# Antibody variants against a bacterial 2Fe-2S ferredoxin-type protein

The target is a bacterial protein containing a 2Fe-2S ferredoxin-type domain. Its site comprises an acidic stretch, a short helix and the loop that follows.

Target sequence: MSDLEFQKRTVKIKLYAEEHSFDVEPDETILQAAMNEGLDPPFSCQIGICTTCRAMLKSGKVEMEERDGLTDDEIEEGYVLTCQSHPLTDDVYVDYDV

Starting antibody Fv: VH: QVQLVQSGAEVKKPGASVKVSCKAFGYTFTRNLIHWVRQAPGQGLEWVGWIAPRNGITKYAQKFQGRVTMTRDTSISTAYMELSRLRSDDTAVYYCARLVFKPYSQALDVWGQGTMVTVSS VL: DIQMTQSPSSVSASVGDRVTIACRASQDIGINLNWYQQRPGKAPQLLIYAASNLQSGVPSRFSGSGSGTDFTLTINSLQPEDFATYYCQQSYTQMLTFGGGTKLEIK

Predicted structure:
């Protein structure tokens, strides 16, 4: 998992009733890229043990480095921890407003 | 060889404005937030705000809201901080610093050399 | 805002001494705590990130510890070049706050 090389991909997010698109570099998580865009997504631990950075994955696929902050039910519903998420596809869309 | 180089010292009268520049070298300027931090003589560090160079989005400490404007020019990799309606207690060294993400964290890893702004009657 | 309280405000020590500096956050910030060193007349420099991780090029005599609200910077075997002011800074939010600083004076 930590040995995977990610590709630069464009991600779309919904945050505070607005949609944003931006590139996520191979060495960035979705949260990090959003913050480097000057967006203010919620976060706390950044190590995957809480749910403050969670968002609903509406399309595309991501790889999470750590997911212990999410319950099995939340994972099944499609929640991801954006502080741990790297896009694997070019159509990733996550929704923070859920 | 990452470096932030700031403009020179300024002497201003109360009520004036000052604009400090911060030019980035050795990395892609648009990839990282630039924070501004000031330090009054003999005092500690005080956060002023940040700018996202990619799109110009800013966040300011409440104390400076309405008096500070941060801008950038991506064509010359330069961030700016302008402080208006200067008071004597705005006398300080103003630093720019780059925010980077580290494992489990974010930190200001490179700082400019500082710009002394003196506000005196 | 998250308030950061440092103690002591100053300390005098001899070369070779062990010095400990404390930093307390007004709320739980996990390990989101950085330390900076500021030598006289110079800009601050990143020393430690995420409570305990040394920035590249920082000597191993520096160490950081703590989580939650209580953090410690330790300098083992103090050297003349460690004469500086040390600041903690929370990285828990994008709105940064710094501790008040600890001035370390070499006897």
């Amino acid at each position: 998992m930590s040995d995977l090389e990610f590709q630069k991909r464009t991600v779309k997010i919904k945050l505070y009733a607005e949609e944003h698109s931006f590139d996520v570099e191979p060495d960035e998580t979705i949260l990090q890229a959003a913050m480097n865009e000057g967006l203010d997504p919620p976060f706390s631990c950044q190590i995957g043990i809480c749910t403050t950075c969670r968002a609903m994955l509406k399309s595309g696929k991501v790889e999470m480095e750590e997911r212990d902050g999410l319950t099995d039910d939340e994972i099944e519903e499609g929640y991801v921890l954006t502080c741990q998420s790297h896009p694997l596809t070019d159509d990733v869309y996550v929704d923070y407003d859920v | 060889q990452v470096q932030l180089v700031q403009s020179g010292a300024e002497v201003k009268k109360p009520g004036a404005s000052v604009k400090v520049s911060c030019k980035a070298f050795g990395y892609t300027f648009t990839r990282n937030l630039i924070h501004w931090v000031r330090q009054a003589p003999g005092q500690g560090l005080e956060w002023v705000g940040w700018i996202a160079p990619r799109n110009g989005i800013t966040k300011y400490a409440q104390k400076f809201q309405g008096r500070v404007t941060m801008t950038r020019d991506t064509s010359i990799s330069t961030a700016y901080m302008e402080l208006s309606r200067l008071r004597s207690d705005d006398t300080a060294v103003y630093y720019c610093a780059r925010l980077v993400f580290k494992p489990y964290s974010q930190a200001l890893d490179v700082w400019g050399q500082g710009t002394m702004v003196t506000v005196s009657s | 805002d998250i308030q950061m309280t440092q103690s002591p405000s100053s300390v005098s020590a001899s070369v070779g001494d062990r010095v400990t500096i404390a930093c307390r956050a007004s709320q739980d910030i996990g390990i989101n705590l950085n330390w900076y060193q500021q030598r006289p007349g110079k800009a601050p420099q990143l020393l430690i990130y995420a409570a305990s991780n040394l920035q590249s090029g920082v000597p191993s005599r520096f160490s950081g510890s703590g989580s939650g609200t209580d953090f410690t910077l330790t300098i083992n075997s103090l050297q003349p070049e460690d004469f500086a002011t040390y600041y903690c800074q929370q990285s828990y939010t994008q709105m940064l706050t710094f501790g008040g600083g600890t001035k370390l004076e070499i006897k």

Every structure and binding outcome here comes from computation, with no experiment behind it. Antibody residues are marked HC (heavy chain) or LC (light chain) and numbered sequentially along each chain; unmarked residues are the target's.

Initially, HC R31 forms salt bridges with D27 and E28, while HC R54 and HC N55 engage E37. HC L33, HC F101 and LC Q94 rest against the helix, HC W50 and HC I57 cover G38, and LC Y92 and HC Y104 reach S44 and I47, respectively. Each variant is compared with the baseline, the best design so far.

## 1. HC K102L

HC K102L is predicted to be advantageous and becomes the baseline. Neither side chain at this CDR-H3 position holds a steady target contact, but LC N32 gains a hydrogen bond to the S44 backbone, suggesting an indirect benefit.

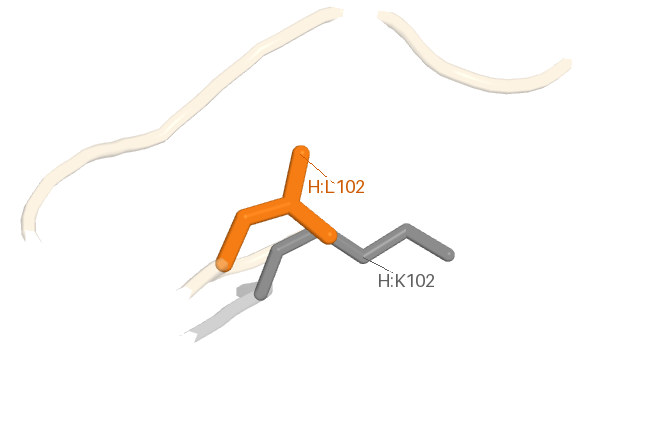
HC K102L has no target residue near enough to draw; close-ups show old side chains in gray, new ones in orange and target residues in blue. In every panel, a dashed line is a polar contact in that particular model; the text counts only contacts that most of the models share.

## 2. LC Q94D

LC Q94D is predicted to be severely damaging. The CDR-L3 glutamine lies against M35, whereas the aspartate variant cannot be placed reliably. A negative charge may be unwelcome on this acidic target.

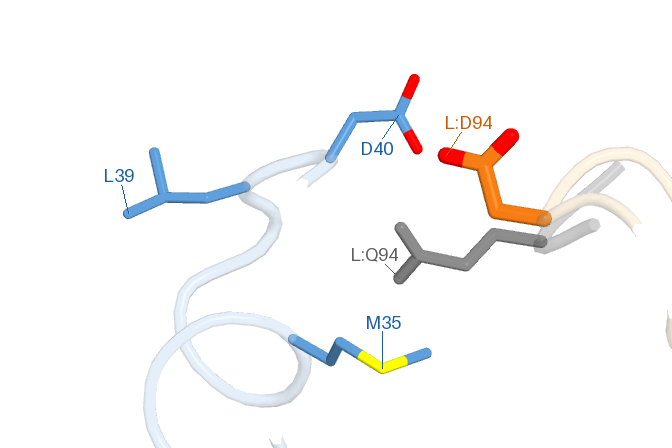
LC Q94D with target M35, L39 and D40.

## 3. HC R31G + LC S91G

Together, HC R31G + LC S91G are predicted to be tolerated, with no gain to carry forward. Glycine in CDR-H1 keeps the backbone hydrogen bond to N36 but gives up the acidic stretch, and the LC mutation removes a faint F43 contact. HC R54 switches its salt bridge from E37 to E28 and CDR-H3 gains backbone hydrogen bonds to S44 and Q46, which may compensate.

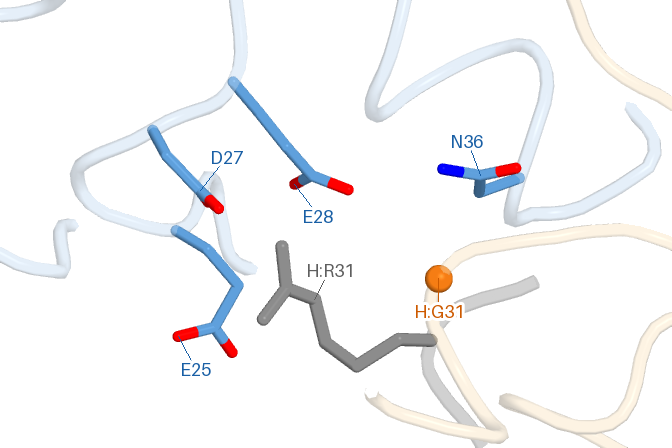
HC R31G with target E25, D27, E28 and N36.

## 4. HC R31Q

The prediction for HC R31Q is strongly damaging. Neutral glutamine cannot reproduce arginine's salt bridges to D27 and E28, and no dependable pose emerges. Charge loss alone is an incomplete explanation, since the glycine-containing variant is tolerated.

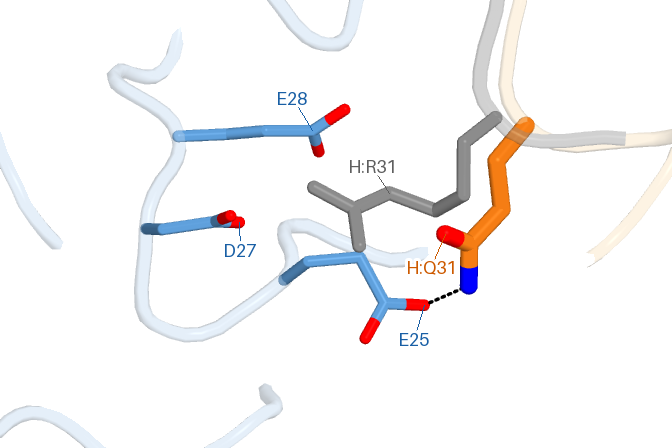
HC R31Q beside target E25, D27 and E28.

## 5. HC R31K + HC Q106S

HC R31K + HC Q106S is also predicted to be highly damaging. Lysine retains the D27 salt bridge and the backbone bond to N36 but loses E25 and E28. Serine drops glancing contacts with M35, F43 and Q46, and some LC contacts with S44 disappear. Neither mutation can be blamed individually.

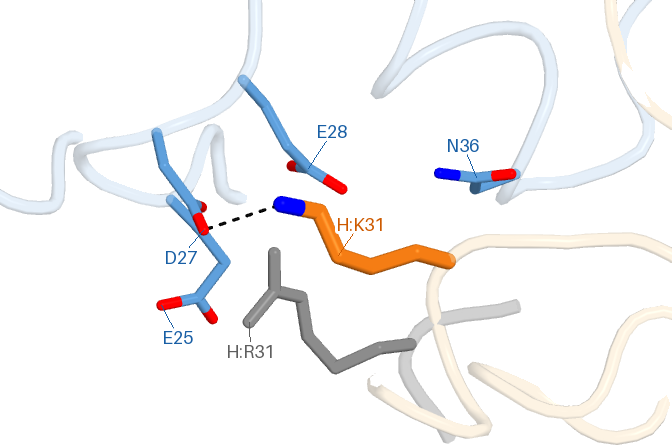
HC R31K with target E25, D27, E28 and N36.

## 6. HC A52Y + HC I57N

Combining HC A52Y + HC I57N in CDR-H2 is predicted to be severely damaging. In the baseline, alanine grazes N36, E37 and G38, and isoleucine covers G38; the variant's placement is uncertain. Crowding by tyrosine, loss of nonpolar packing or both could be responsible.

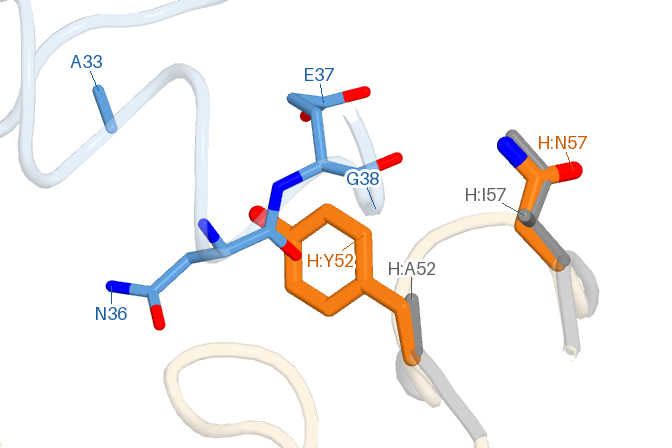
HC A52Y + HC I57N overlaid on the earlier design's pose, with target A33, N36, E37 and G38.

## 7. HC A52D

On its own, HC A52D is predicted to be strongly damaging. Alanine's light contact with the helix end gives way to an unreliable pose. Aspartate adds bulk and negative charge near E37, suggesting that this position suits a small, neutral residue.

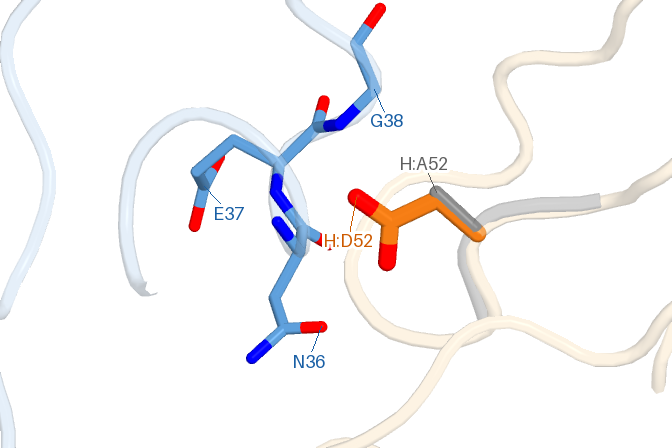
HC A52D overlaid on the earlier design's pose, with target N36, E37 and G38.

## 8. HC N32Y

HC N32Y is predicted to be tolerated, making no real difference, and is not kept. Both residues only brush N36, so the ring appears to add little. HC R54 loses its packing against E37.

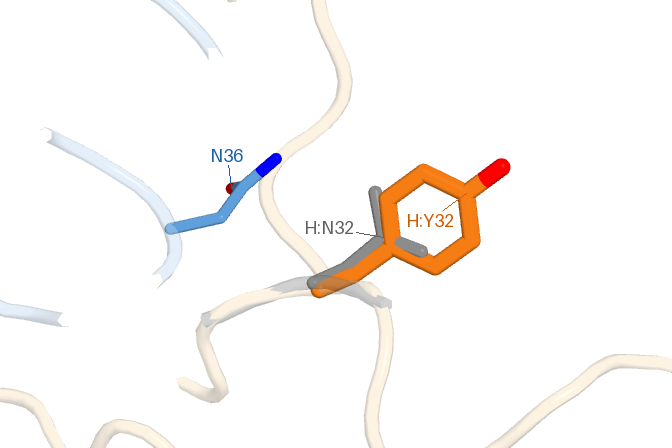
HC N32Y beside target N36.

## 9. HC F101L

HC F101L, predicted to be advantageous, joins the baseline. Phenylalanine contacts Q32 and M35, while leucine also reaches F43 and Q46, so a branched side chain may fit better between helix and loop. Elsewhere, HC R54 leaves E37 for E28 and the D23 backbone, and HC L33 loses N36.

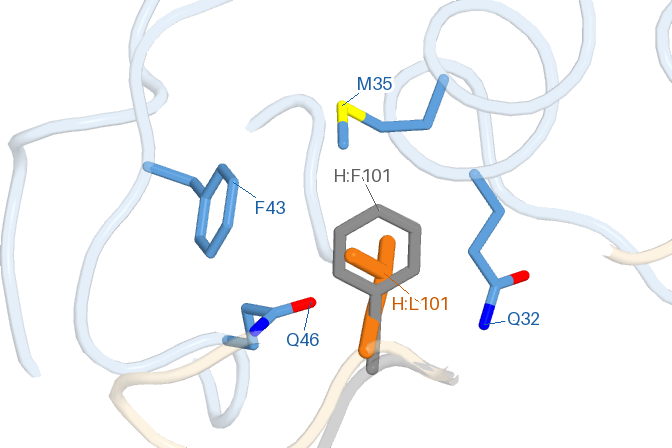
HC F101L with target Q32, M35, F43 and Q46, the old binder overlaid on the new pose.

## 10. LC Q94L

LC Q94L is predicted to be damaging. In the current baseline, glutamine hydrogen-bonds to the L39 backbone and rests against D40. Leucine trades these for contact with M35, apparently a poor substitute for the polar interaction.

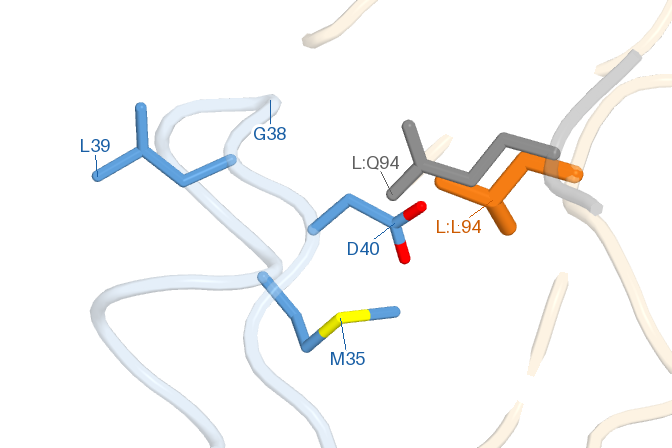
LC Q94L with target M35, G38, L39 and D40.

## 11. HC N32Q + HC Y104V

The pair HC N32Q + HC Y104V is predicted to be highly damaging. Asparagine only skims N36, whereas tyrosine lies against S44 and C45 and bonds to them backbone to backbone. The variant yields no trustworthy pose. Beta-branched valine might disturb that pairing, though its effect is not isolated.

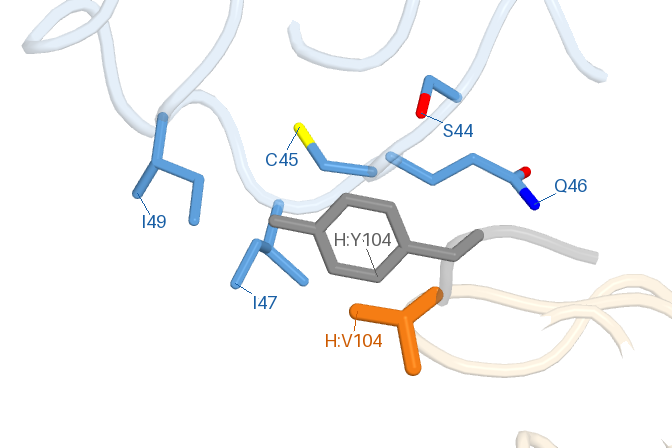
HC Y104V with target S44, C45, Q46, I47 and I49.

## 12. HC Y104Q

For HC Y104Q, the predicted effect is damaging. Glutamine preserves the backbone bonds and C45 packing but no longer packs against S44, and HC R54 loses its D23 bond. The aromatic ring probably supplies useful surface against the loop.

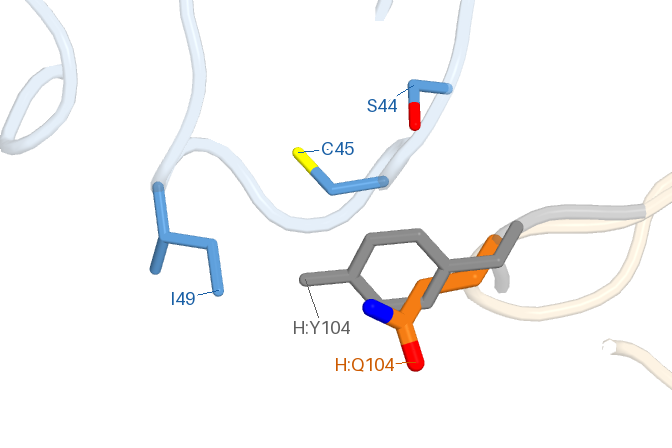
HC Y104Q with target S44, C45 and I49.

## 13. HC R54M

HC R54M is predicted to be damaging. Arginine's salt bridge to E28 and hydrogen bond to the D23 backbone are replaced by methionine packing against N36. A positive hydrogen-bond donor seems better matched to this acidic patch.

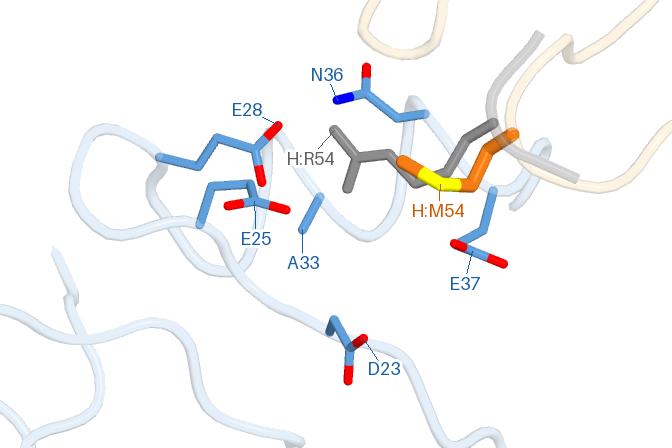
HC R54M with target D23, E25, E28, A33, N36 and E37.

## 14. HC N55S + LC N53F

HC N55S + LC N53F is predicted to be tolerated, and the baseline stands. Serine keeps the hydrogen bond to the E37 backbone, with packing replacing the bond to its side chain. The LC position has no lasting target contact before or after.

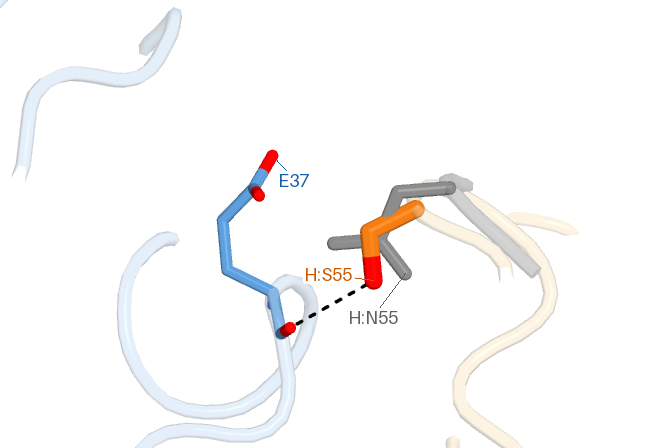
HC N55S beside target E37.

## 15. HC N32R

Introducing HC N32R is predicted to be damaging. Arginine, like asparagine, hardly meets N36, and HC R54 regains a salt bridge with E37. These contacts do not explain the decline.

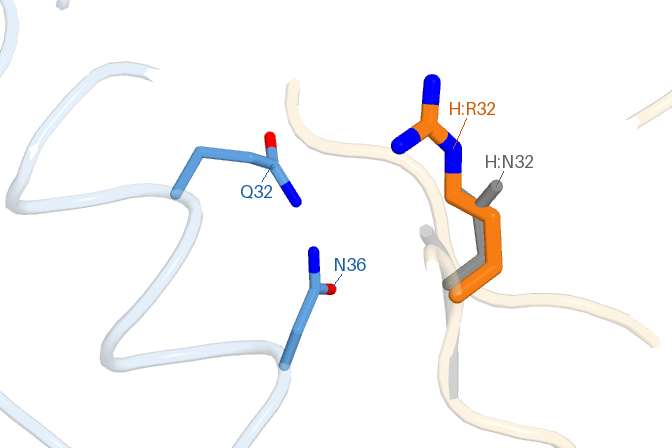
HC N32R with target Q32 and N36.

## 16. HC L102N

HC L102N is likewise predicted to be damaging. The backbone hydrogen bond that leucine now makes to Q46 survives, so the contacts offer no explanation. Leucine's advantage over both lysine and asparagine may reflect nonpolar support for the shape of CDR-H3.

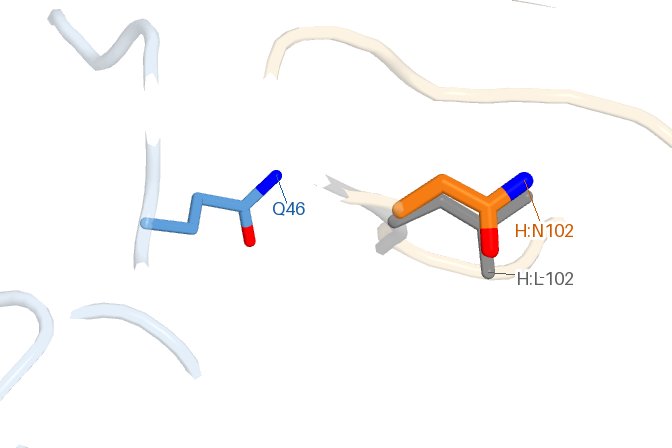
HC L102N beside target Q46.

## 17. HC Q106K + LC Q55E

HC Q106K + LC Q55E is predicted to be advantageous, and both mutations are kept. Lysine lies against F43 as glutamine does, while the LC position remains without a steady target contact. LC Q94 gains a hydrogen bond to the G38 backbone, although the bonds from HC R54 to D23 and HC Y104 to C45 disappear. Lysine may complement the target's negative charge, but the credit belongs to the pair.

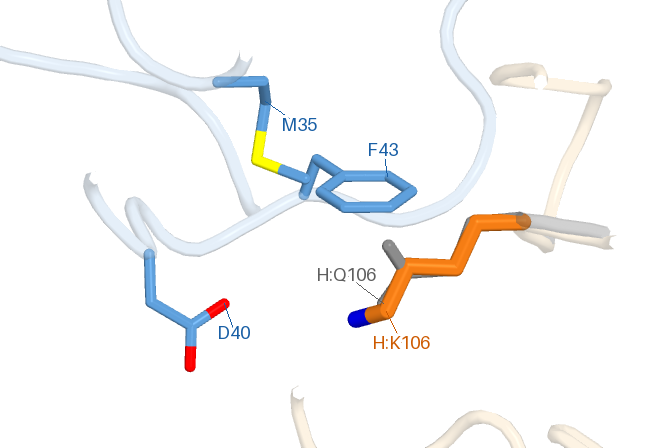
HC Q106K with target M35, D40 and F43.

## The resulting design and what the target favors

The best design carries HC F101L + HC K102L + HC Q106K + LC Q55E. It is predicted to be far better than the start, with a confidently modelled interface.

Final sequence: VH: QVQLVQSGAEVKKPGASVKVSCKAFGYTFTRNLIHWVRQAPGQGLEWVGWIAPRNGITKYAQKFQGRVTMTRDTSISTAYMELSRLRSDDTAVYYCARLVLLPYSKALDVWGQGTMVTVSS VL: DIQMTQSPSSVSASVGDRVTIACRASQDIGINLNWYQQRPGKAPQLLIYAASNLESGVPSRFSGSGSGTDFTLTINSLQPEDFATYYCQQSYTQMLTFGGGTKLEIK

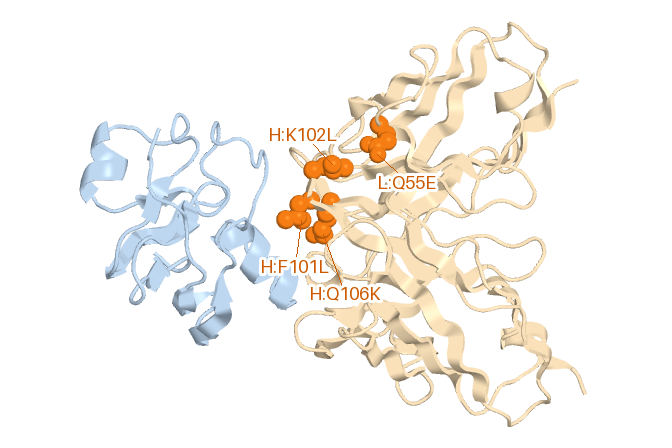
The whole final complex, with the target in pale blue, the binder in pale orange and side chains that differ from the start as orange spheres.

Along the target's helix and loop, the predictions favor CDR-H3 packing combined with backbone hydrogen bonds. HC L101 spans Q32, M35, F43 and Q46, aromatic HC Y104 covers S44 and C45, and the backbones of HC L102 and HC S105 bond to Q46. HC K106, against F43, is favored together with LC E55.

At the acidic stretch, the predictions favor HC R31 and HC R54, although HC R31G is tolerated alongside LC S91G. Near the helix end, they favor small HC A52, a small polar residue at HC position 55, and the neutral amide of LC Q94 for the G38 and L39 backbone.

Choices to avoid on this evidence are aspartate at HC 52 or LC 94, nonpolar replacements for HC R54 or LC Q94, glutamine at HC 31 or HC 104, and polar residues at HC 102. Even on this acidic target, added positive charge can be predicted to hurt, as HC N32R shows.